# Minibinder substitutions against a Cytophagales DUF2442 domain-containing protein

Target sequence, possibly one domain of the full protein: MAQQDEFDQLIGSKGLRIARFAFFRDVDVFLLILSNRRIISRPLSAYPSLVSATDIQLTNYTISDSGIHWPLLDVDLSLRGFLMEDAVMGLRAENSRLAA

Starting minibinder, 93 residues: DDEIDPRLSPAERRYYYASLFSPLVRRAERDESALADPRVVARILRIAAYIFGDPEFQRVEDRSPAELVRLAREALRLFRQLRPRLRALVEAN

Here is the predicted structure of the unmutated complex.
């Protein structure tokens, strides 16, 4: 059993989870609607294992406390991972403005 | 590389991000004399390479020890800035 860290404890204490997944190939995007109604969006093309999957395969997912899972594709994406990526992107944007 | 390997299990992903919160990283943030130990420097740079994906953190084999320490200090500075951003995203502001 993996040991929870401070970030996992924070996510859990706020009850934050993925509530819904949707995807739109024509605009190259998928969405994660979180339990607090925030939306995380990503280019579908940034995830080769998802972009190469059929629509039927993409709809065959499960959601857990830790993230979203496509067992038949052997893909697991964590909520904490999406949040970390967003935090990194925000930090990079701030540092780019300051360094310019 | 801007994304996490999608083949990693949830436990493996948690481990990589949990390393930012490890006692080793937190100790080095509070007392940079820890960077005198090259094993500490190597661990910090490996974490930074995974989290940020910047080429600077990935190509460490040809760098002098002084350059590696400088990069580790930069990684620690970024870790300090990253933690409050993570908190803010979870706290729904």
């Amino acid at each position: 059993m993996a040991q929870q860290d401070e970030f996992d404890q924070l996510i859990g204490s706020k009850g934050l989870r993925i509530a819904r997944f949707a995807f739109f190939r024509d605009v190259d995007v998928f969405l994660l609607i979180l339990s607090n109604r925030r939306i995380i969006s990503r280019p579908l093309s940034a995830y080769p294992s998802l972009v190469s999957a059929t629509d039927i395969q993409l709809t065959n997912y499960t959601i857990s406390d830790s993230g979203i899972h496509w067992p038949l594709l052997d893909v697991d994406l964590s909520l904490r991972g999406f949040l970390m990526e967003d935090a990194v992107m925000g930090l990079r944007a701030e540092n780019s403005r300051l360094a310019a | 590389d801007d994304e996490i390997d999608p083949r990693l299990s949830p436990a493996e992903r948690r481990y990589y991000y949990a390393s930012l919160f490890s006692p080793l990283v937190r100790r080095a943030e509070r007392d940079e004399s820890a960077l005198a130990d090259p094993r500490v420097v190597a661990r910090i740079l490996r974490i930074a390479a995974y989290i940020f994906g910047d080429p600077e953190f990935q190509r460490v084999e040809d760098r002098s020890p002084a350059e590696l320490v400088r990069l580790a200090r930069e990684a620690l500075r970024l870790f300090r800035q990253l933690r409050p951003r993570l908190r803010a995203l979870v706290e729904a502001n």

The site is largely helical, with hydrophobic target residues such as F7, L10, M84, A87, V88 and L91 alongside the charged E6, R80, E85, R92 and E94. The starting binder, which is the first lead, meets it mainly through helices 1 and 4. All structures and outcomes here are computed predictions, not laboratory measurements.

## R85→E and E91→F

R85→E with E91→F is predicted to weaken binding. In helix 4, binder R85 lies against target G90 and L91 and forms a salt bridge with target E94. Glutamate meets only target A87, and the pose shifts. The loop phenylalanine adds contact with target L10, which apparently does not compensate.

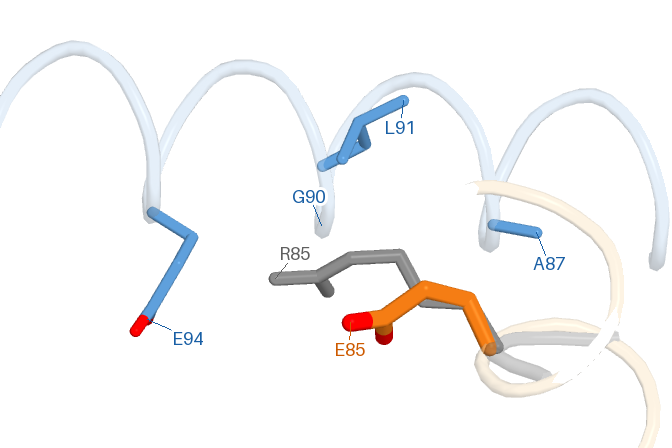
R85→E near target A87, G90, L91 and E94, with the old side chain gray, the new one orange and target residues blue. Here and below, any dashes link polar atoms that lie close in one sampled model; the text follows the consensus of the predictions, so the two can differ.

## V90→A and E91→K

In a word, the prediction for V90→A with E91→K is worse. Binder V90 sits among target F7, L10, I11, K14 and L16. Alanine may underfill that space, and lysine may repel target K14, but this candidate cannot be placed reliably on the target.

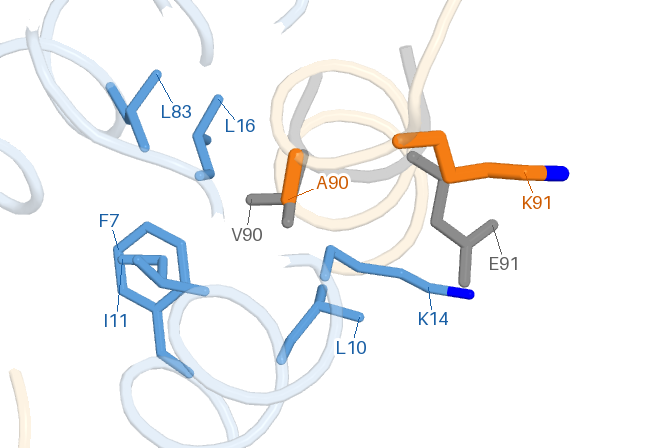
V90→A and E91→K near target F7, L10, I11, K14, L16 and L83.

## E3→V, P10→R and R14→Y

With E3→V, P10→R and R14→Y, predicted binding improves on the current lead. In helix 1, binder R14 only grazes target Q3, whereas tyrosine rests against target R80. The other substituted positions have no stable contact before or after. As the pose shifts, binder R83 gains a salt bridge to target E6 and binder D54 loses its bridge to target R92. All three substitutions carry forward, their individual shares unknown.

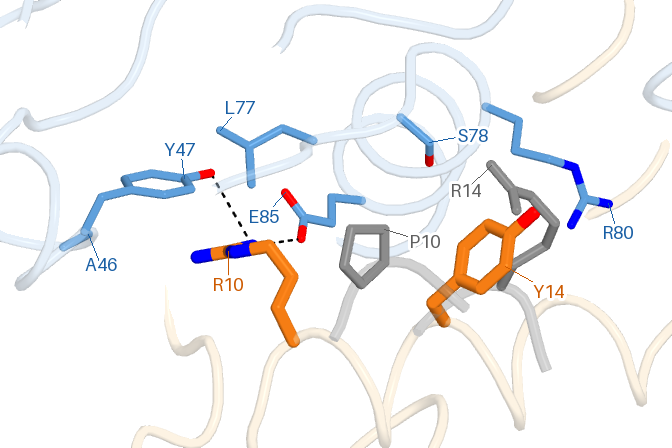
R14→Y and P10→R near target L77, S78, R80 and E85, with the old binder overlaid on the new pose.

## S9→D and A11→G

Judged against the current lead, S9→D with A11→G confers improved predicted binding. Both positions come into reach of the target: aspartate meets target L77, and glycine brushes target G81 and E85. Removing a methyl group may let helix 1 settle differently, since binder R10 and Y14 now meet target E85 and binder E12 pairs with target R80, while binder L20 and F21 lose contacts. Both substitutions carry forward.

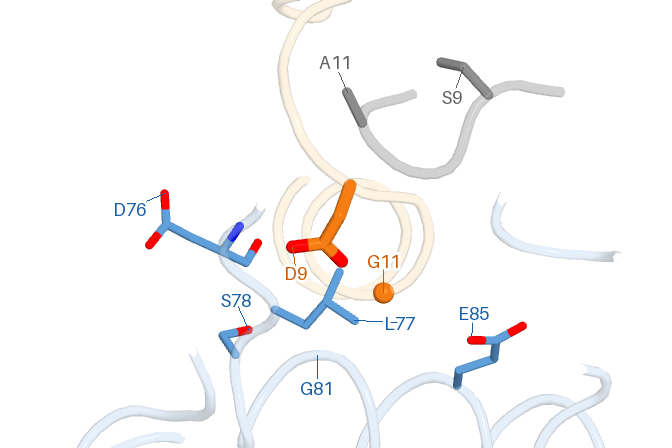
S9→D and A11→G near target L77, G81 and E85, with the old binder overlaid on the new pose.

## D9→E, R10→P and Y14→R

The binder takes D9→E, R10→P and Y14→R, and the predicted result is impaired binding. Binder position 9 leaves target L77, and proline cannot keep arginine's salt bridge to target E85. Binder Y14 lies across target E85, V88 and M89 and hydrogen-bonds to target R92; its replacement meets only target M1 in a shifted pose.

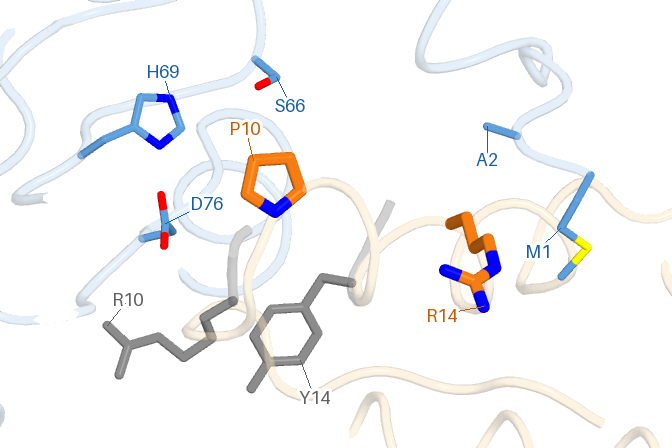
Y14→R and R10→P with target M1, A2, S66, H69 and D76, the old binder overlaid on the new pose.

## D54→I and A92→D

D54→I with A92→D has essentially no effect on predicted binding. Either residue at binder loop position 54 touches target L98. The new aspartate gains a salt bridge to target R38 and a backbone hydrogen bond to target N36, but the pose moves and binder R10 loses target E85. Gains and losses may cancel, and the lead stays.

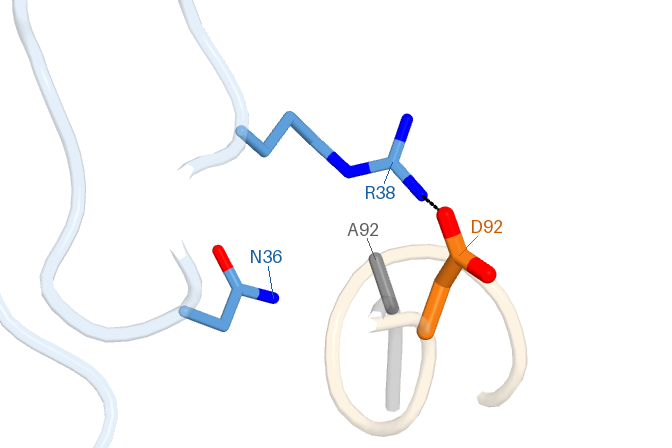
A92→D beside target N36 and R38.

## R70→E and V90→W

The one-word summary of R70→E with V90→W is worse, as modelled. Binder position 70 makes no stable contact either way. Tryptophan reaches further than valine, to target L79, R80 and L83, but the backbone hydrogen bond to target N36 disappears. Its bulk may disturb the end of helix 4.

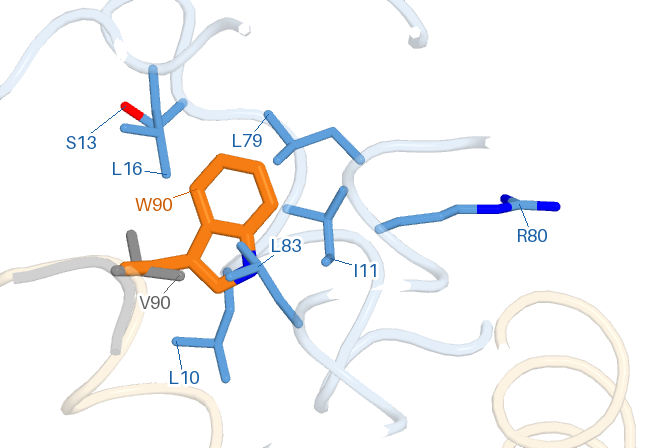
V90→W among target L10, I11, L16, L79, R80 and L83.

## R10→P and R85→E

With R10→P and R85→E, predicted binding deteriorates sharply relative to the current lead. The arginines' salt bridges to target E85 and E94 vanish, as does the contact from binder position 85 to target L91. Weakening helices 1 and 4 together may explain the size of the drop.

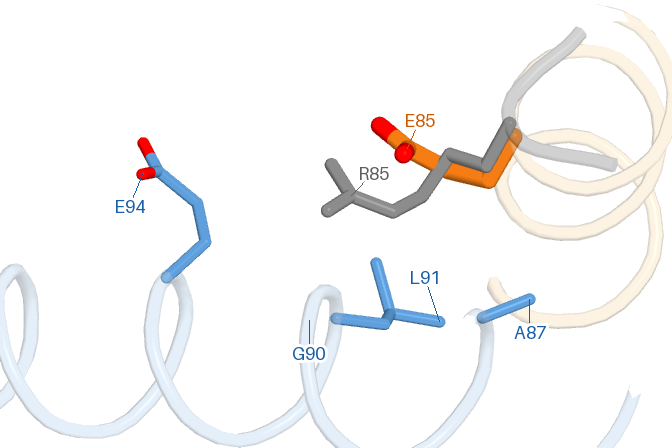
R85→E near target A87, G90, L91 and E94.

## D9→K, Q81→S and L86→Y

Against the current lead, D9→K, Q81→S and L86→Y confer greatly diminished predicted binding. Lysine loses target L77, while serine keeps target L91. Binder L86 fills a hydrophobic patch including target F7, L10, M84 and A87. Tyrosine hydrogen-bonds to the backbone of target F7, but the pose shifts and binder R10 loses target E85. Either the larger ring or the charge reversal could be responsible.

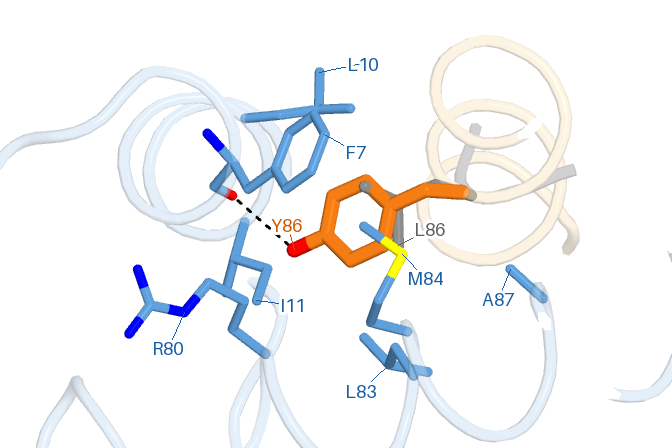
L86→Y among target F7, L10, I11, R80, L83, M84 and A87.

## A18→S and L82→Y

This candidate carries A18→S and L82→Y, and severe impairment of binding is predicted. In the lead, binder A18 touches target F7 and M84, and binder L82 touches target M84, A87 and V88. Added polarity and bulk may suit this greasy surface poorly, though no dependable pose is available to show it.

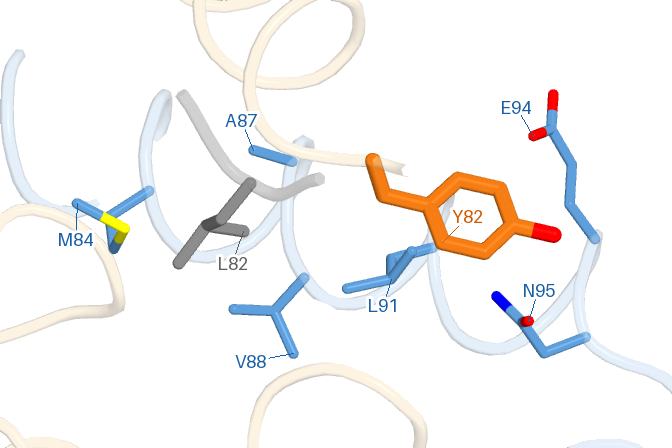
L82→Y overlaid on the earlier pose, near target M84, A87, V88 and L91.

## R10→I and A88→S

R10→I with A88→S is expected to weaken binding greatly. Isoleucine has no charge to pair with target E85, and serine loses alanine's faint touch on target R38. The pose shifts, parting binder D9 from target L77 and binder E12 from target S78, which suggests the arginine helps seat helix 1.

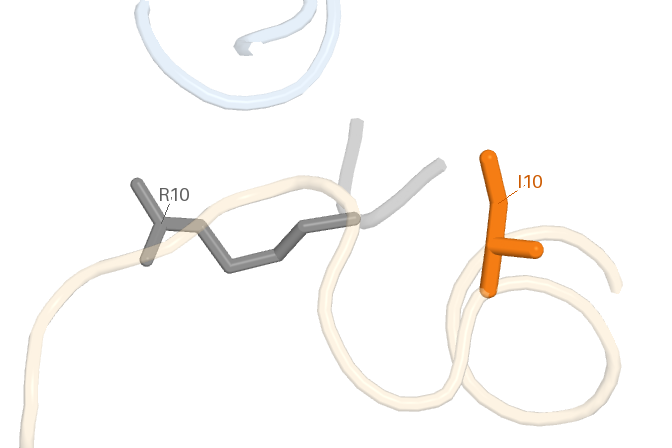
R10→I, with the old binder overlaid on the new pose and no target residue close enough to draw.

## S22→K and L82→V

In short, S22→K with L82→V is predicted to be worse. Binder S22, in helix 1, hydrogen-bonds to target E6, which lysine hardly reaches despite its complementary charge. Valine keeps target M84 but loses target A87 and V88, probably because it is shorter than leucine.

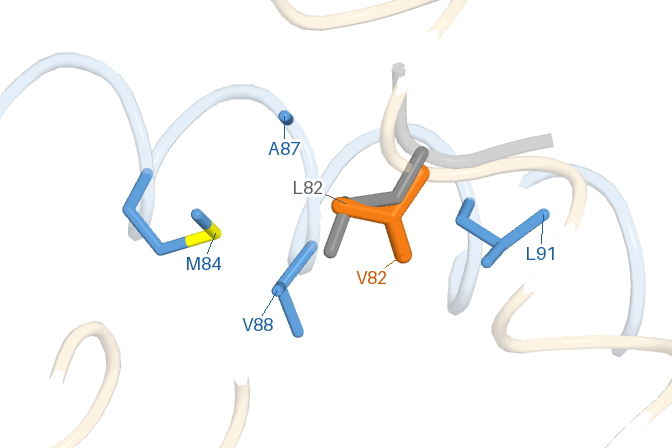
L82→V near target M84, A87, V88 and L91.

## R85→E and E91→T

With R85→E and E91→T, computed binding falls far below that of the current lead. Threonine preserves the loop's contact with target K14. Glutamate again trades target G90, L91 and E94 for A87, perhaps repelled by target E94. In the shifted pose, binder R10 also loses its salt bridge.

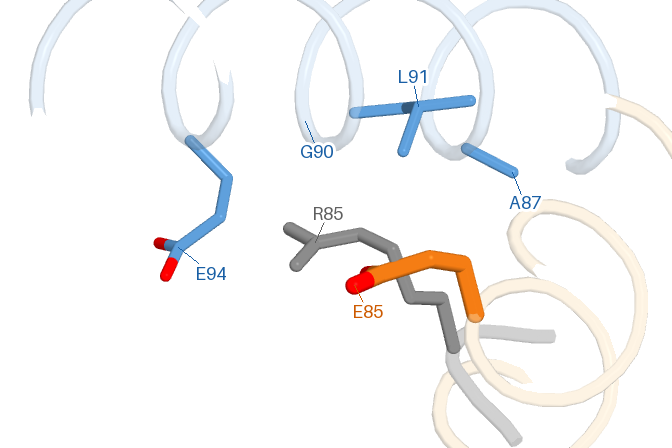
R85→E beside target A87, G90, L91 and E94.

## S22→L and R85→L

Judged against the current lead, S22→L with R85→L confers no clear change in predicted binding. Binder L22 replaces a hydrogen bond with packing against target E6 and F7. Binder L85 loses the bridge to target E94 but still covers target L91, so nonpolar contact may be able to stand in for these polar bonds. Neither substitution is kept.

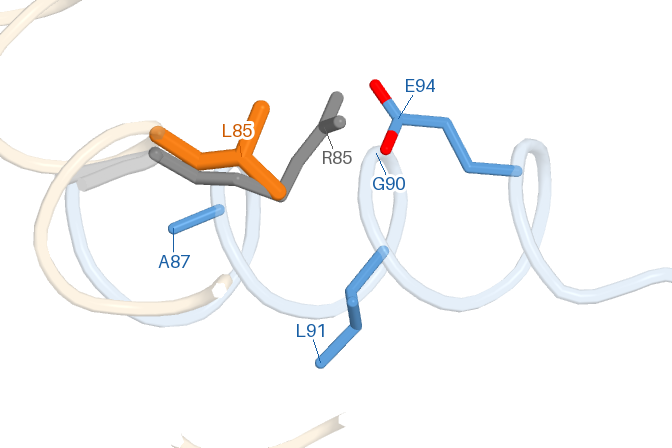
R85→L near target A87, G90, L91 and E94.

## R83→G and L86→I

The binder takes R83→G and L86→I, and a large predicted impairment follows. Glycine removes the salt bridge to target E6 and may loosen helix 4. Isoleucine, branched closer to the backbone than leucine, keeps target F7 and M84 but loses target L10, I11, L83 and A87 as the pose moves.

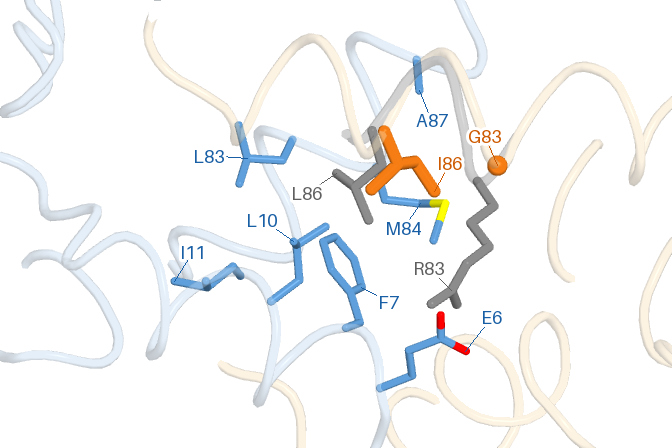
L86→I and R83→G near target E6, F7, L10, I11, L83, M84 and A87.

## R10→E and S22→R

R10→E with S22→R weakens modelled binding. Glutamate at binder position 10 no longer contacts target E85, as expected of like charges. The new arginine turns serine's hydrogen bond with target E6 into a salt bridge, apparently too little to offset that loss.

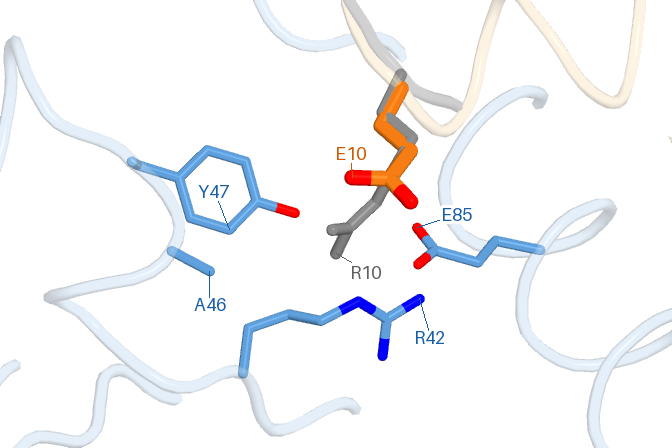
R10→E near target R42, A46, Y47 and E85.

## R83→Q, R85→A and A92→D

In a word, the predicted outcome of R83→Q, R85→A and A92→D is worse. Neutral glutamine gives up the salt bridge to target E6, and alanine reaches target A87 but neither L91 nor E94. The aspartate only skims target N36 this time, with no bridge to target R38.

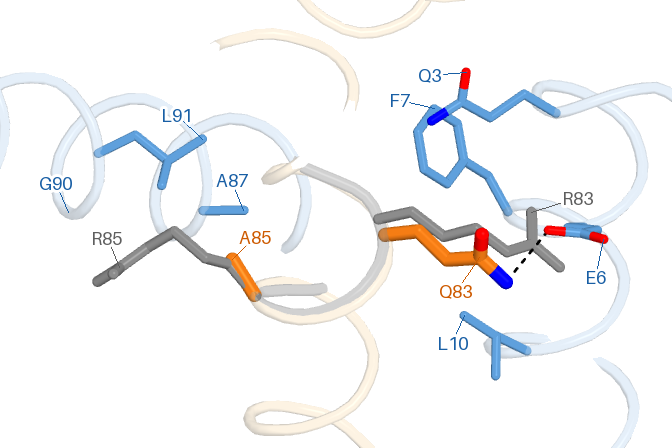
R85→A and R83→Q near target E6, F7, L10, A87, G90 and L91.

## F79→W and R83→K

With F79→W and R83→K, predicted binding deteriorates relative to the current lead. Both helix 4 positions keep their partners, tryptophan against target F7 and lysine bridging to target E6. However, binder Y15 loses its packing against target D5 and F7, possibly displaced by the larger ring.

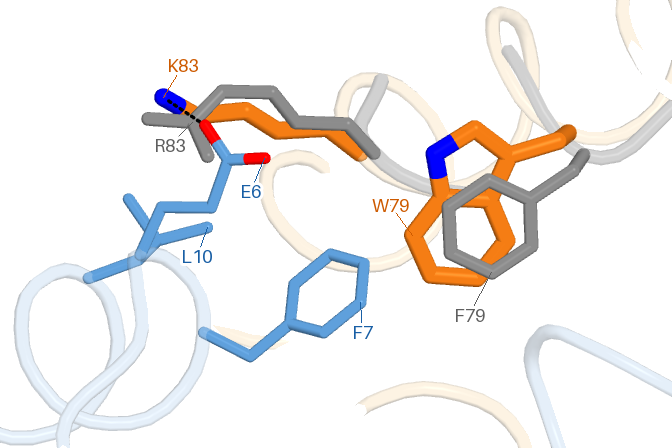
R83→K and F79→W near target E6, F7 and L10.

## E32→P and P84→R

Against the current lead, E32→P with P84→R confers improved predicted binding. Neither binder position, in helices 2 and 4 respectively, holds a stable target contact before or after, so direct contacts do not explain the gain. Removing proline may regularize helix 4. Elsewhere, binder Y14 gains packing with target R92 and the backbone of binder E91 bonds to target N36, while contacts with target I11 and K14 lapse. Both substitutions carry forward.

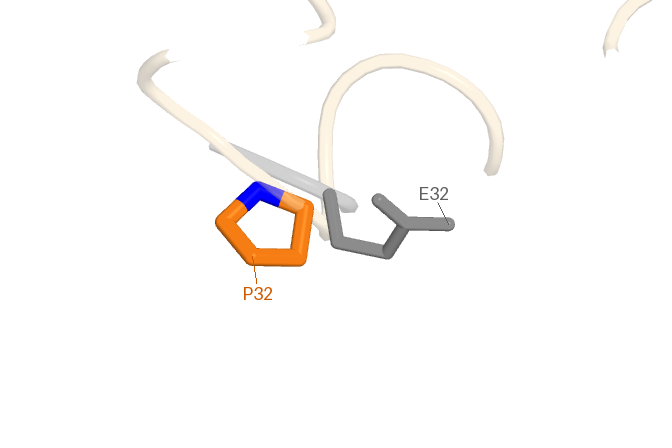
E32→P, with the old binder overlaid on the new pose and no target residue close enough to draw.

## E3→V, S9→D, P10→R, A11→G, R14→Y, E32→P and P84→R together

The best design combines these seven substitutions and is predicted to bind far better than the start, with a confidently modelled interface.

Final sequence: DDVIDPRLDRGERYYYYASLFSPLVRRAERDPSALADPRVVARILRIAAYIFGDPEFQRVEDRSPAELVRLAREALRLFRQLRRRLRALVEAN

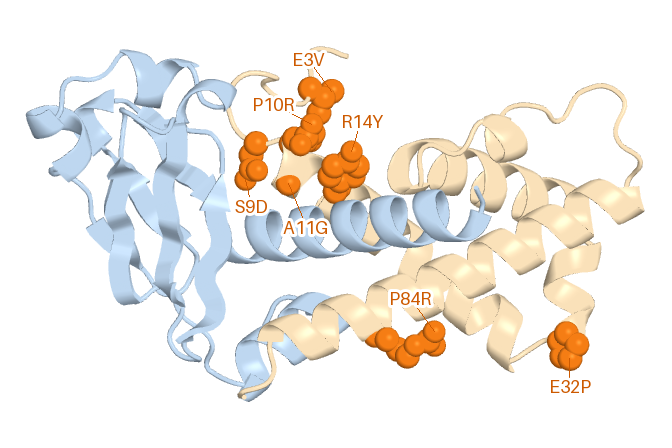
The final complex, with the target pale blue, the binder pale orange and side chains that differ from the start as orange spheres.

## What this target wants from a binder

Every candidate combines substitutions, so preferences at single positions are inferences. The predictions favor medium-sized aliphatic side chains on helix 4: binder L82, L86 and V90 cover the target surface around F7, L10, L16, M84 and V88. Candidates that enlarge, shrink or rebranch them all fare worse.

Around that core, the predictions favor arginine at binder positions 10 and 83, facing target E85 and E6. Binder position 85 appears to need a side chain that reaches target L91, either arginine or, alongside S22→L, leucine. On helix 1, the favored arrangement has binder D9 and G11, an acidic E12 facing target R80, and tyrosines at 14 and 15 that combine ring packing with hydrogen bonds.

The predictions argue against acids at binder positions 10 and 85, against replacing binder R10 or R83, and against accepting a new local contact that costs helix 1 its hold on target S78 and E85.